Interviewer: What is the target?

Designer: A bacterial protein containing a DUF5318 domain. The site is a patch of strands and loops rich in tyrosines, with acidic residues alongside. Structures and outcomes here are all predictions, with no measured affinities behind them.

Interviewer: The target sequence is: MQRKPSDQPRAPRPTFGRSKRSQLNVIDYTLAKRALLRDAQAGLQSVNELCDAHPELMRAAKYVGEPTRSDCPVCKKDKLVLLAYVYGDRLKQENGRVWSIDTGMRMAAADPDTCCYVVEVCRSCQWNHLREAFTGRQTATG

The starting binder, a nanobody, is: QVQLVESGGGLVQAEGSLRLSCLVSGDVFKHSILGWYRQAPGKQREFVARINPYGATDYADSVRGRFTISKDNSKKTLYLQMGSLQPEDTAVYYCRLLDRGDYWGQGTQVTVSS

Backbone model:
């Protein structure tokens, strides 16, 4: 059963960081994550289907994942790591590739058509979910 | 090999509605970023809407509130529900898939008469 988008259609809401992130639009997906996990606890969503991280994401988590202190919400046996999916109109063959957070953020800052999706990943059970998105598109209103 | 096939285009009166579909071949659908773009005569191809693997959507300002992008992973189909159509929405609409490559459909014509 595929994951449902939360509260569709949903307008993204910017969340700004303190420093240089103020030049990018930030969208926070914490509430969407909590809603998904709540549905899984209620039996409305299979938890095992949420642990489906793409092999490239798993590989990147091993080598360039940014550690966190957060426990995996599913298996509770490992700490989550963060990675960046990056896409944009100019990325061609690099679209959908995974980078470190630092690299993904620099790519999004350098090109307003590039979006950096920060994803959390469990290296043990393959849980994965979006945390934040960073984009420069809001600077081109209209 | 990835192939995208759009359907659902046609002629519709202003303020009308259409739903476009894009069927995607292959096992890449679930983990891809998917989108709709359009090209009006004499203009550059422009972004309309996109949806990422986690269901997050984004829209061009010109269509926000009127168009809705969605997908069905089991059918490997991307949708664009277009409402409150205006003559300015007349264009060829293209489906796009982004997954370690950049793939386009051949497009479907949408014509909105005044």
């Amino acid at each position: 059963m595929q994951r449902k988008p939360s509260d569709q259609p949903r307008a993204p809401r910017p969340t700004f960081g303190r420093s240089k992130r103020s030049q990018l639009n930030v969208i926070d997906y914490t509430l969407a994550k909590r809603a998904l996990l709540r549905d899984a606890q209620a039996g409305l969503q299979s938890v095992n289907e949420l642990c489906d991280a793409h092999p490239e994401l798993m590989r990147a988590a091993k080598y360039v994942g940014e550690p966190t202190r957060s426990d995996c919400p599913v298996c509770k046996k490992d700490k989550l790591v963060l990675l960046a999916y990056v896409y944009g109109d100019r990325l061609k063959q690099e679209n959908g590739r995974v980078w470190s957070i630092d690299t993904g953020m620099r790519m999004a800052a350098a090109d307003p058509d590039t979006c950096c999706y920060v994803v959390e990943v469990c290296r043990s059970c393959q849980w994965n979910h979006l945390r934040e998105a960073f984009t420069g598109r809001q600077t081109a209103t209209g | 090999q990835v192939q995208l096939v759009e359907s659902g285009g046609g002629l519709v009166q202003a303020e009308g509605s259409l739903r476009l579909s894009c069927l995607v071949s292959g096992d890449v659908f679930k983990h891809s970023i998917l989108g709709w773009y359009r090209q009006a005569p004499g203009k550059q191809r422009e972004f309309v809407a996109r949806i990422n693997p986690y269901g997050a959507t984004d829209y061009a300002d010109s269509v926000r509130g009127r168009f809705t992008i969605s997908k069905d992973n089991s059918k490997k189909t991307l949708y664009l529900q277009m409402g409150s159509l205006q003559p300015e929405d007349t264009a060829v609409y293209y489906c796009r898939l982004l997954d370690r490559g950049d793939y386009w459909g051949q497009g479907t014509q949408v014509t909105v008469s005044s």

How do they meet?

Designer: Numbering sequentially along each chain, the binder's CDR1 and CDR2 loops lie against target residues including His54, Tyr87, Tyr117 and Leu130. Binder Lys30, Arg96 and Arg100 form salt bridges with target Asp52, Asp89 and Glu56, respectively.

Interviewer: Is isoleucine in place of the binder's Arg100 an improvement?

Designer: No, a large predicted step backward. This CDR3 arginine pairs with target Glu56, rests against Arg97 and makes a backbone hydrogen bond with Asn95. The mutant finds no reliable pose, perhaps partly because isoleucine cannot pair with an acid.

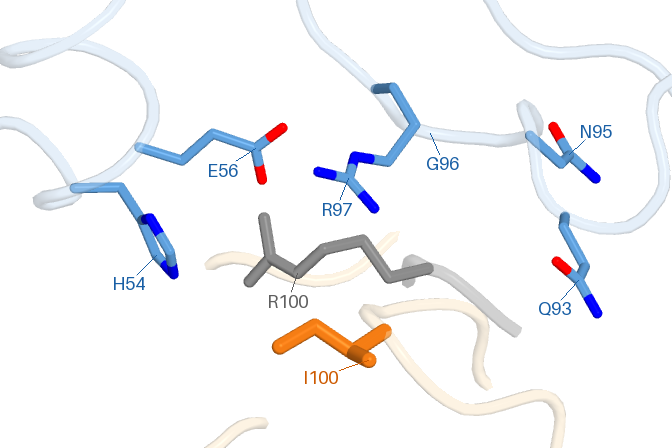
Isoleucine replaces Arg100 near target Glu56, Asn95 and Arg97, with the old side chain gray, the new orange and target residues blue. These views use one predicted model apiece and draw its polar contacts as dashes; a bond that most other predictions lack is treated as absent in the text.

Interviewer: How do arginine in place of His31, tryptophan in place of Tyr54 and asparagine in place of Asp102 alter the interaction?

Designer: The predicted interaction is enhanced. In CDR1, Arg31 keeps contact with target His54 and adds hydrogen bonds to it and Tyr85. In CDR2, the larger Trp54 ring reaches target Tyr85 while retaining Val119, Asn128, His129 and Leu130. In CDR3, Asn102 gains hydrogen bonds to target Leu91 and Asn95. The credit cannot be divided, and this mutant becomes the current lead.

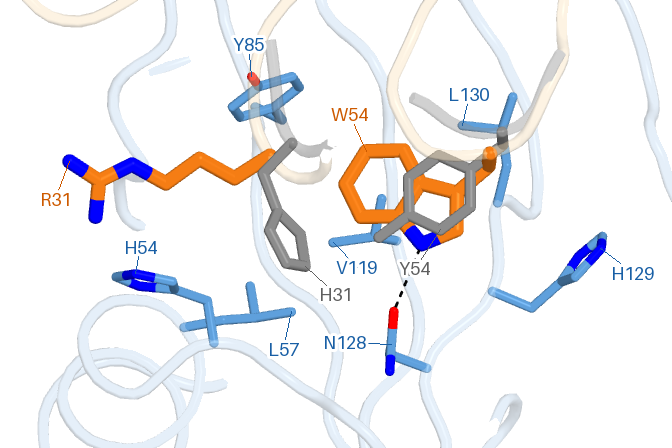
Arginine replaces His31 and tryptophan replaces Tyr54, near target His54, Tyr85 and Leu130.

Interviewer: True or false: methionine in place of Ile33, with leucine in place of Arg50, costs binding.

Designer: True, much predicted binding is lost. Ile33 lies against target Tyr85 and Tyr87, and Arg50 hydrogen-bonds to Tyr87, which leucine's side chain cannot do. No dependable pose emerges, and either edit could be responsible.

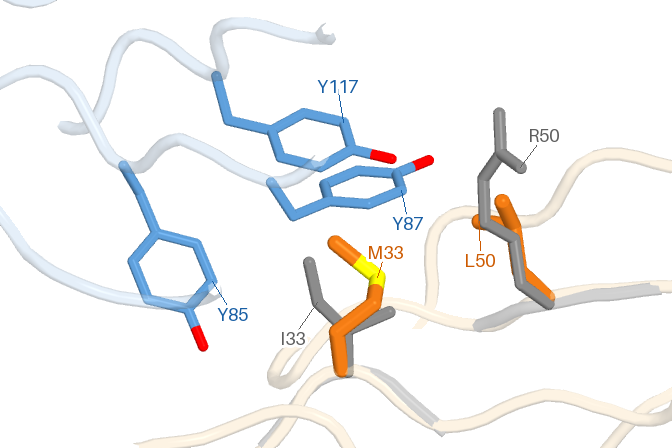
Methionine replaces Ile33 and leucine replaces Arg50, overlaid on the earlier pose near target Tyr85 and Tyr87.

Interviewer: Does arginine in place of Pro53 help or hurt?

Designer: It hurts, by prediction. The compact CDR2 proline sits against target Tyr85, which arginine only grazes. The binder shifts and loses other contacts with target Tyr85 and Tyr87, suggesting a long, charged chain fits poorly.

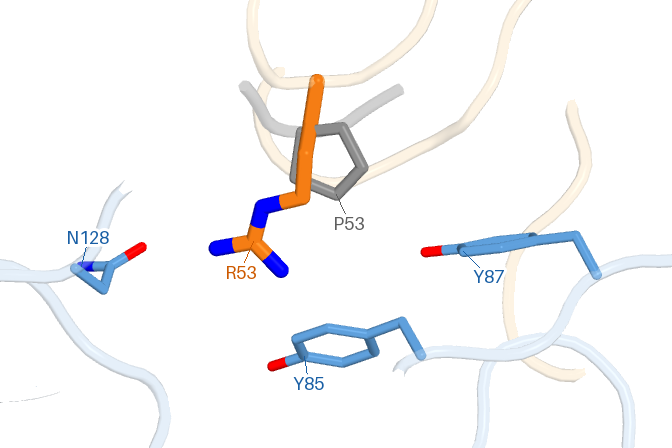
Arginine replaces Pro53 near target Tyr85, Tyr87 and Asn128.

Interviewer: Does leucine in place of Arg31, with lysine in place of Arg50, push affinity up or down?

Designer: Far down, as modelled. Leu31 touches target His54 and Glu56 but loses arginine's hydrogen bonds. Lys50 leaves target Tyr87 for a salt bridge with Asp89. The binder shifts and its CDR2 loses contacts, which the new bridge apparently cannot offset.

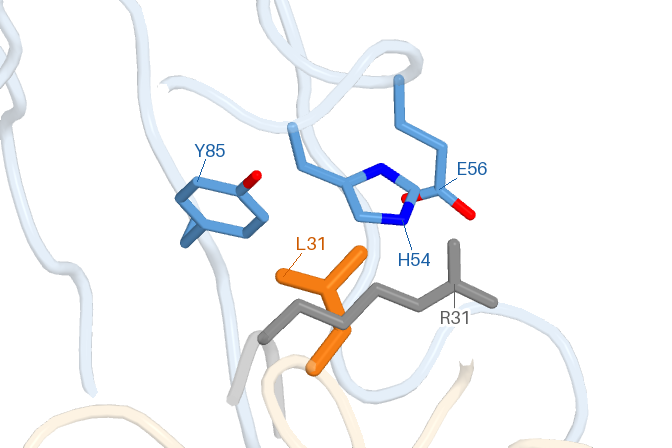
Leucine replaces Arg31 near target His54, Glu56 and Tyr85.

Interviewer: Does glutamine in place of Trp54, with leucine in place of Tyr59, weaken or strengthen the grip?

Designer: It greatly weakens the predicted grip, leaving no trustworthy pose. Glutamine probably cannot cover target Tyr85, Val119 and Leu130 as a broad ring does. Tyr59 has no steady target contact, but its replacement could still matter.

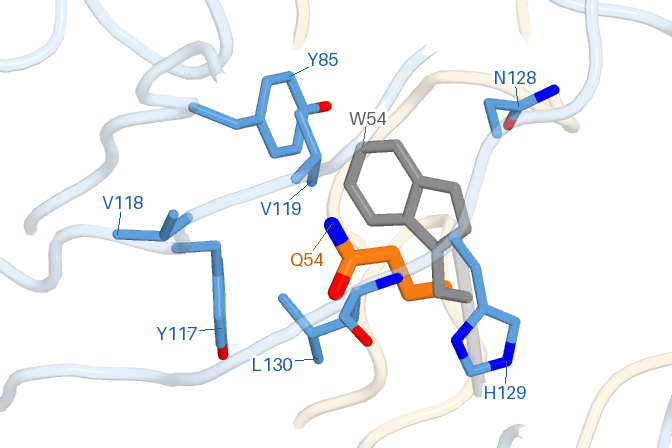
Glutamine replaces Trp54, overlaid on the earlier pose near target Tyr85, Val119 and Leu130.

Interviewer: Do arginine in place of Asp99, glycine in place of Arg100 and aspartate in place of Asn102 improve on the current lead?

Designer: No, they are predicted to be roughly equal. Arg99 takes over the salt bridge to target Glu56, Gly100 keeps the backbone bond to Asn95, and Asp102 loses asparagine's hydrogen bonds. The positive charge seems able to work from a neighboring position. The current lead stays.

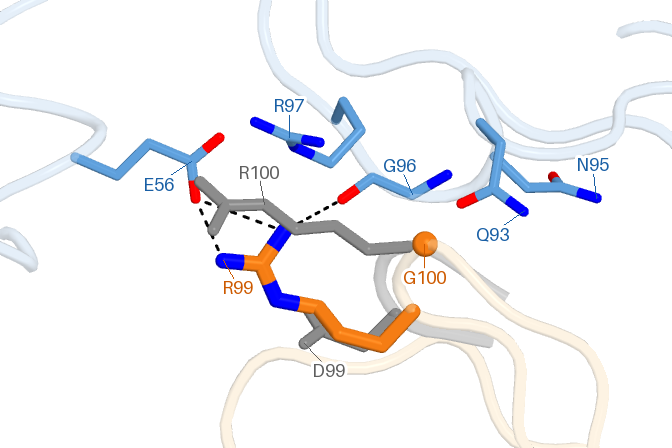
Arginine replaces Asp99 and glycine replaces Arg100, near target Glu56, Asn95 and Arg97.

Interviewer: How do valine in place of Arg50, serine in place of Pro53 and serine in place of Leu98 alter the interaction?

Designer: It is sharply diminished in the prediction, with no settled pose. The original residues all lean on target Tyr85 or Tyr87, so three smaller side chains may leave those rings poorly covered.

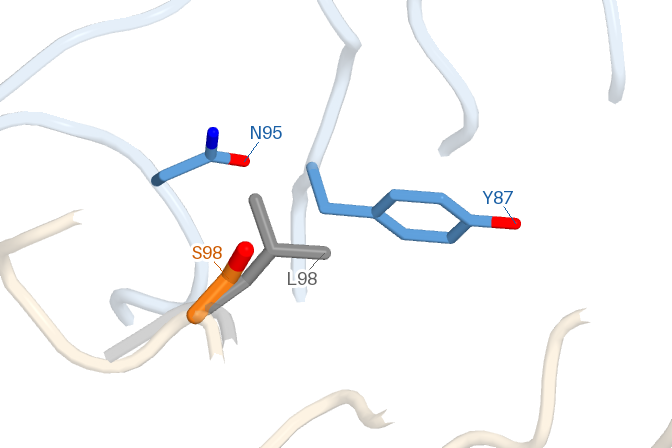
Serine replaces Leu98, overlaid on the earlier pose near target Tyr87 and Asn95.

Interviewer: True or false: tyrosine in place of Arg100 costs binding.

Designer: True, some predicted binding is lost. The ring lies against target Glu56 and Arg97, but the salt bridge and the backbone bond to Asn95 disappear. Bulk seems an incomplete substitute for charge.

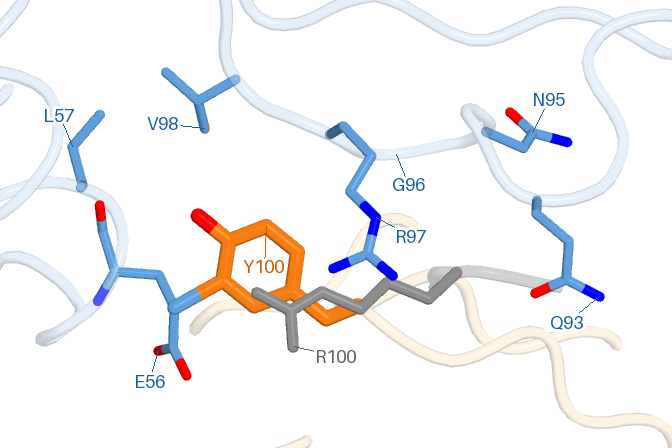
Tyrosine replaces Arg100 near target Glu56, Asn95 and Arg97.

Interviewer: Do phenylalanine in place of Trp54, asparagine in place of Arg100 and leucine in place of Gly101 help or hurt?

Designer: They are predicted to hurt badly, and no convincing pose remains. Phenylalanine lacks a side-chain donor for target Asn128, asparagine lacks the charge for Glu56, and leucine adds bulk near Lys92. Any of these might contribute.

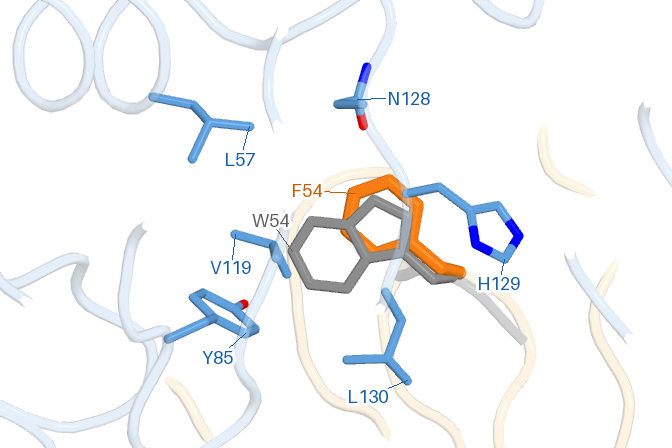
Phenylalanine replaces Trp54, overlaid on the earlier pose near target Tyr85, Asn128 and Leu130.

Interviewer: Does phenylalanine in place of Asp99 push affinity up or down?

Designer: Up, as computed. The aspartate only brushes target Asn95 and Gly96, whereas the ring settles against Gly96, where no side chain blocks the backbone. The binder shifts: its Arg31 gains a salt bridge with target Glu56 and its Ile33 reaches Tyr117, though some Tyr85 and Asp89 contacts go. This becomes the current lead.

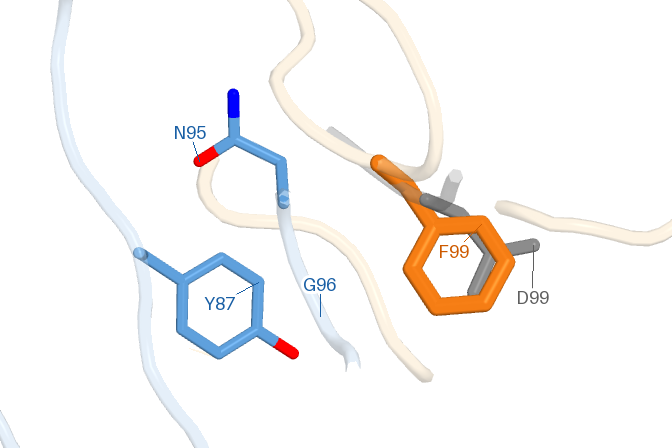
Phenylalanine replaces Asp99 near target Asn95 and Gly96.

Interviewer: Do isoleucine in place of Pro53, valine in place of Ala56 and serine in place of Leu98 weaken or strengthen the grip?

Designer: They weaken it greatly, by prediction. Ile53 gains contact with target Tyr85, Val56 keeps alanine's contact with Tyr29, and Ser98 trades light touches for a hydrogen bond to Asn95. Binder Asn102 loses a bond to target Asp89, but the contacts hardly explain so large a drop.

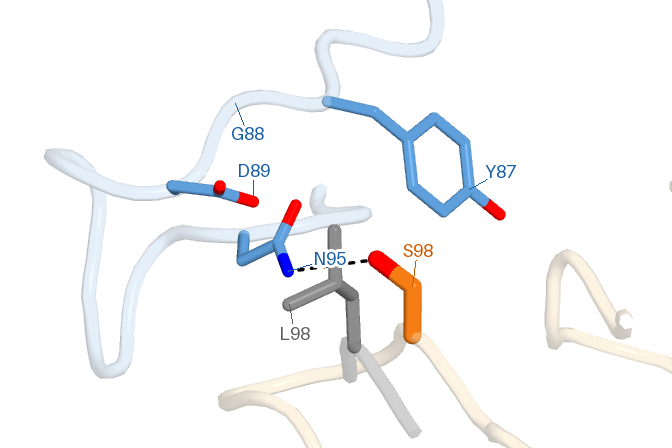
Serine replaces Leu98 near target Tyr87, Asp89 and Asn95.

Interviewer: Is glutamine in place of Arg31, with threonine in place of Gly101, an improvement?

Designer: No, a large predicted step backward. Neutral Gln31 still touches target His54, but loses the hydrogen bond to it and the Glu56 salt bridge. Thr101 loses glycine's backbone bond to target Lys92. Both losses may count, and the shifted binder also lifts its Phe99 off target Gly96.

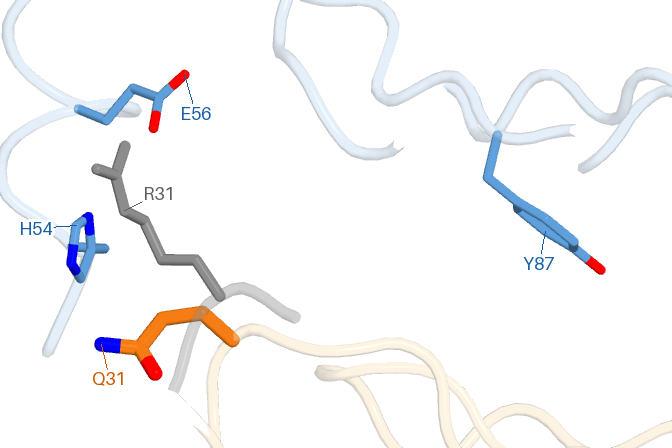
Glutamine replaces Arg31 near target His54, Glu56 and Tyr87.

Interviewer: How does tyrosine in place of Gly101 alter the interaction?

Designer: The modelled interaction is diminished. Tyrosine touches and hydrogen-bonds to target Gln93, but the backbone bond to Lys92 goes, as do binder Asn102's bonds to target Asp89 and Asn95. Glycine may allow a loop shape that larger residues disturb.

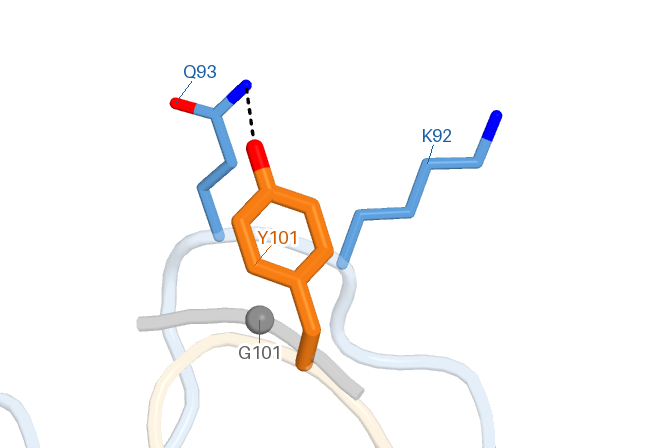
Tyrosine replaces Gly101 near target Lys92 and Gln93.

Interviewer: True or false: leucine in place of Ile33, with alanine in place of Gly55, costs binding.

Designer: False; it gains predicted binding. Leu33 lies against target Tyr87 and Tyr117, as isoleucine does, and Ala55 just grazes Pro5. With a shift in pose, binder Trp54 regains its hydrogen bond to target Asn128, and binder Leu98 settles against target Gly88 and Asn95. The benefit may be indirect, from either edit. Both carry forward into the current lead.

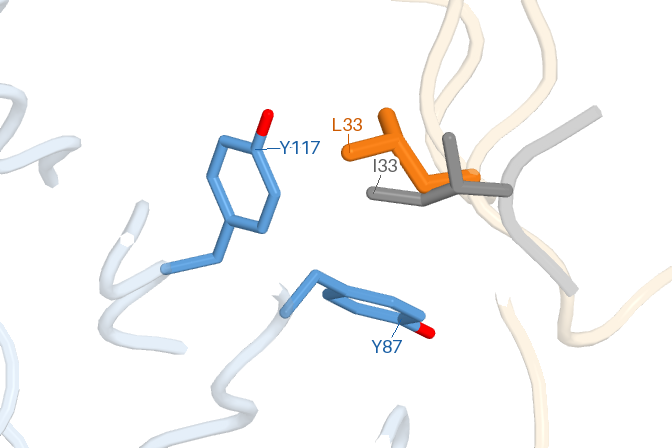
Leucine replaces Ile33 near target Tyr87 and Tyr117.

Interviewer: Does tyrosine in place of Arg31, with glycine in place of Ala55, help or hurt?

Designer: It hurts badly in the prediction. Tyr31 keeps contact with target His54 and Tyr87 but loses the His54 hydrogen bond and the Glu56 salt bridge, plausibly a costly trade. Gly55 gives up its light touch on target Pro5 and may share the blame.

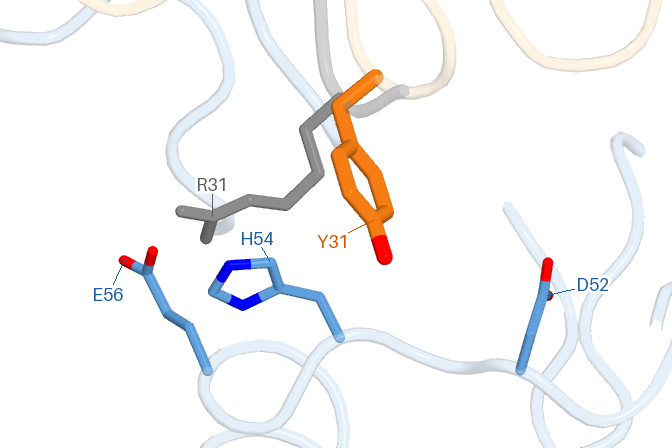
Tyrosine replaces Arg31 near target Asp52, His54 and Glu56.

Interviewer: Does methionine in place of Asn52, with histidine in place of Gly101, push affinity up or down?

Designer: Far down, as predicted. The binder adopts a different pose: Met52 lacks asparagine's contact with target Tyr117, and His101 meets target Leu31 instead of bonding to Lys92. Either larger side chain may disrupt the earlier fit.

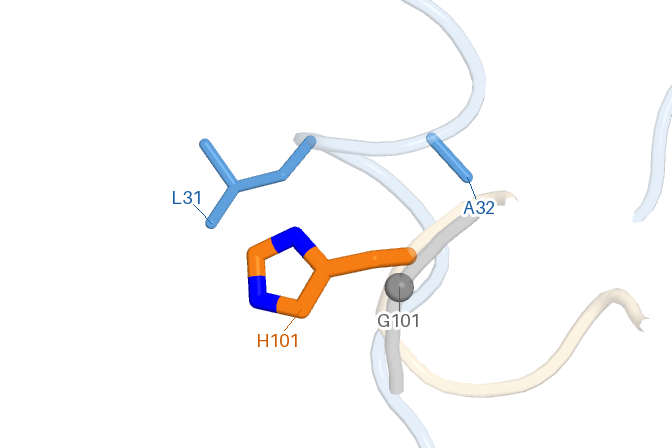
Histidine replaces Gly101 near target Leu31 and Ala32, with the old binder overlaid on the new pose.

Interviewer: Which design is best overall?

Designer: The one carrying Arg31, Leu33, Trp54, Ala55, Phe99 and Asn102. It is predicted to bind far better than the start, with a confidently modelled interface.

Its sequence is: QVQLVESGGGLVQAEGSLRLSCLVSGDVFKRSLLGWYRQAPGKQREFVARINPWAATDYADSVRGRFTISKDNSKKTLYLQMGSLQPEDTAVYYCRLLFRGNYWGQGTQVTVSS

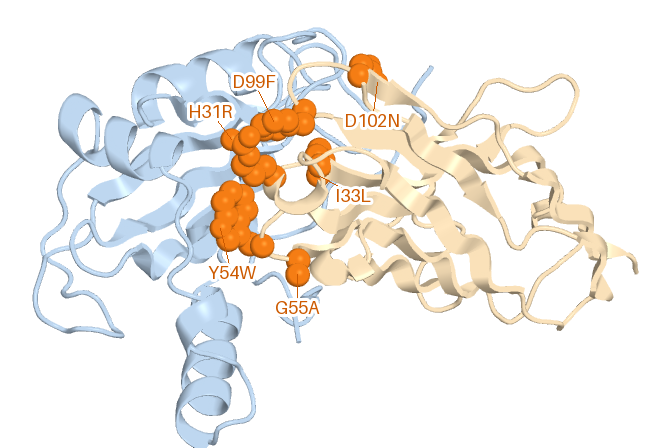
The final complex shows the target pale blue, the binder pale orange and side chains that differ from the start as orange spheres.

Interviewer: What does this target want from a binder?

Designer: The predictions favor positive charges facing its acids: binder Arg31 and Arg100 at target Glu56, with Lys30 at Asp52 and Arg96 at Asp89, though those last two are never varied. They also favor nonpolar cover, with binder Leu33, Pro53 and Leu98 around target Tyr87, and Phe99 over target Gly96. Binder position 54 suits a broad ring that can hydrogen-bond to target Asn128, and position 101 suits glycine, bonding through its backbone to target Lys92.

They disfavor removing the charge at binder position 100 without a nearby replacement, arginine at 53 and bulk at 101. Mutants replacing Arg31, Arg50, Trp54 or Leu98 also fare poorly, although other edits always accompany those changes.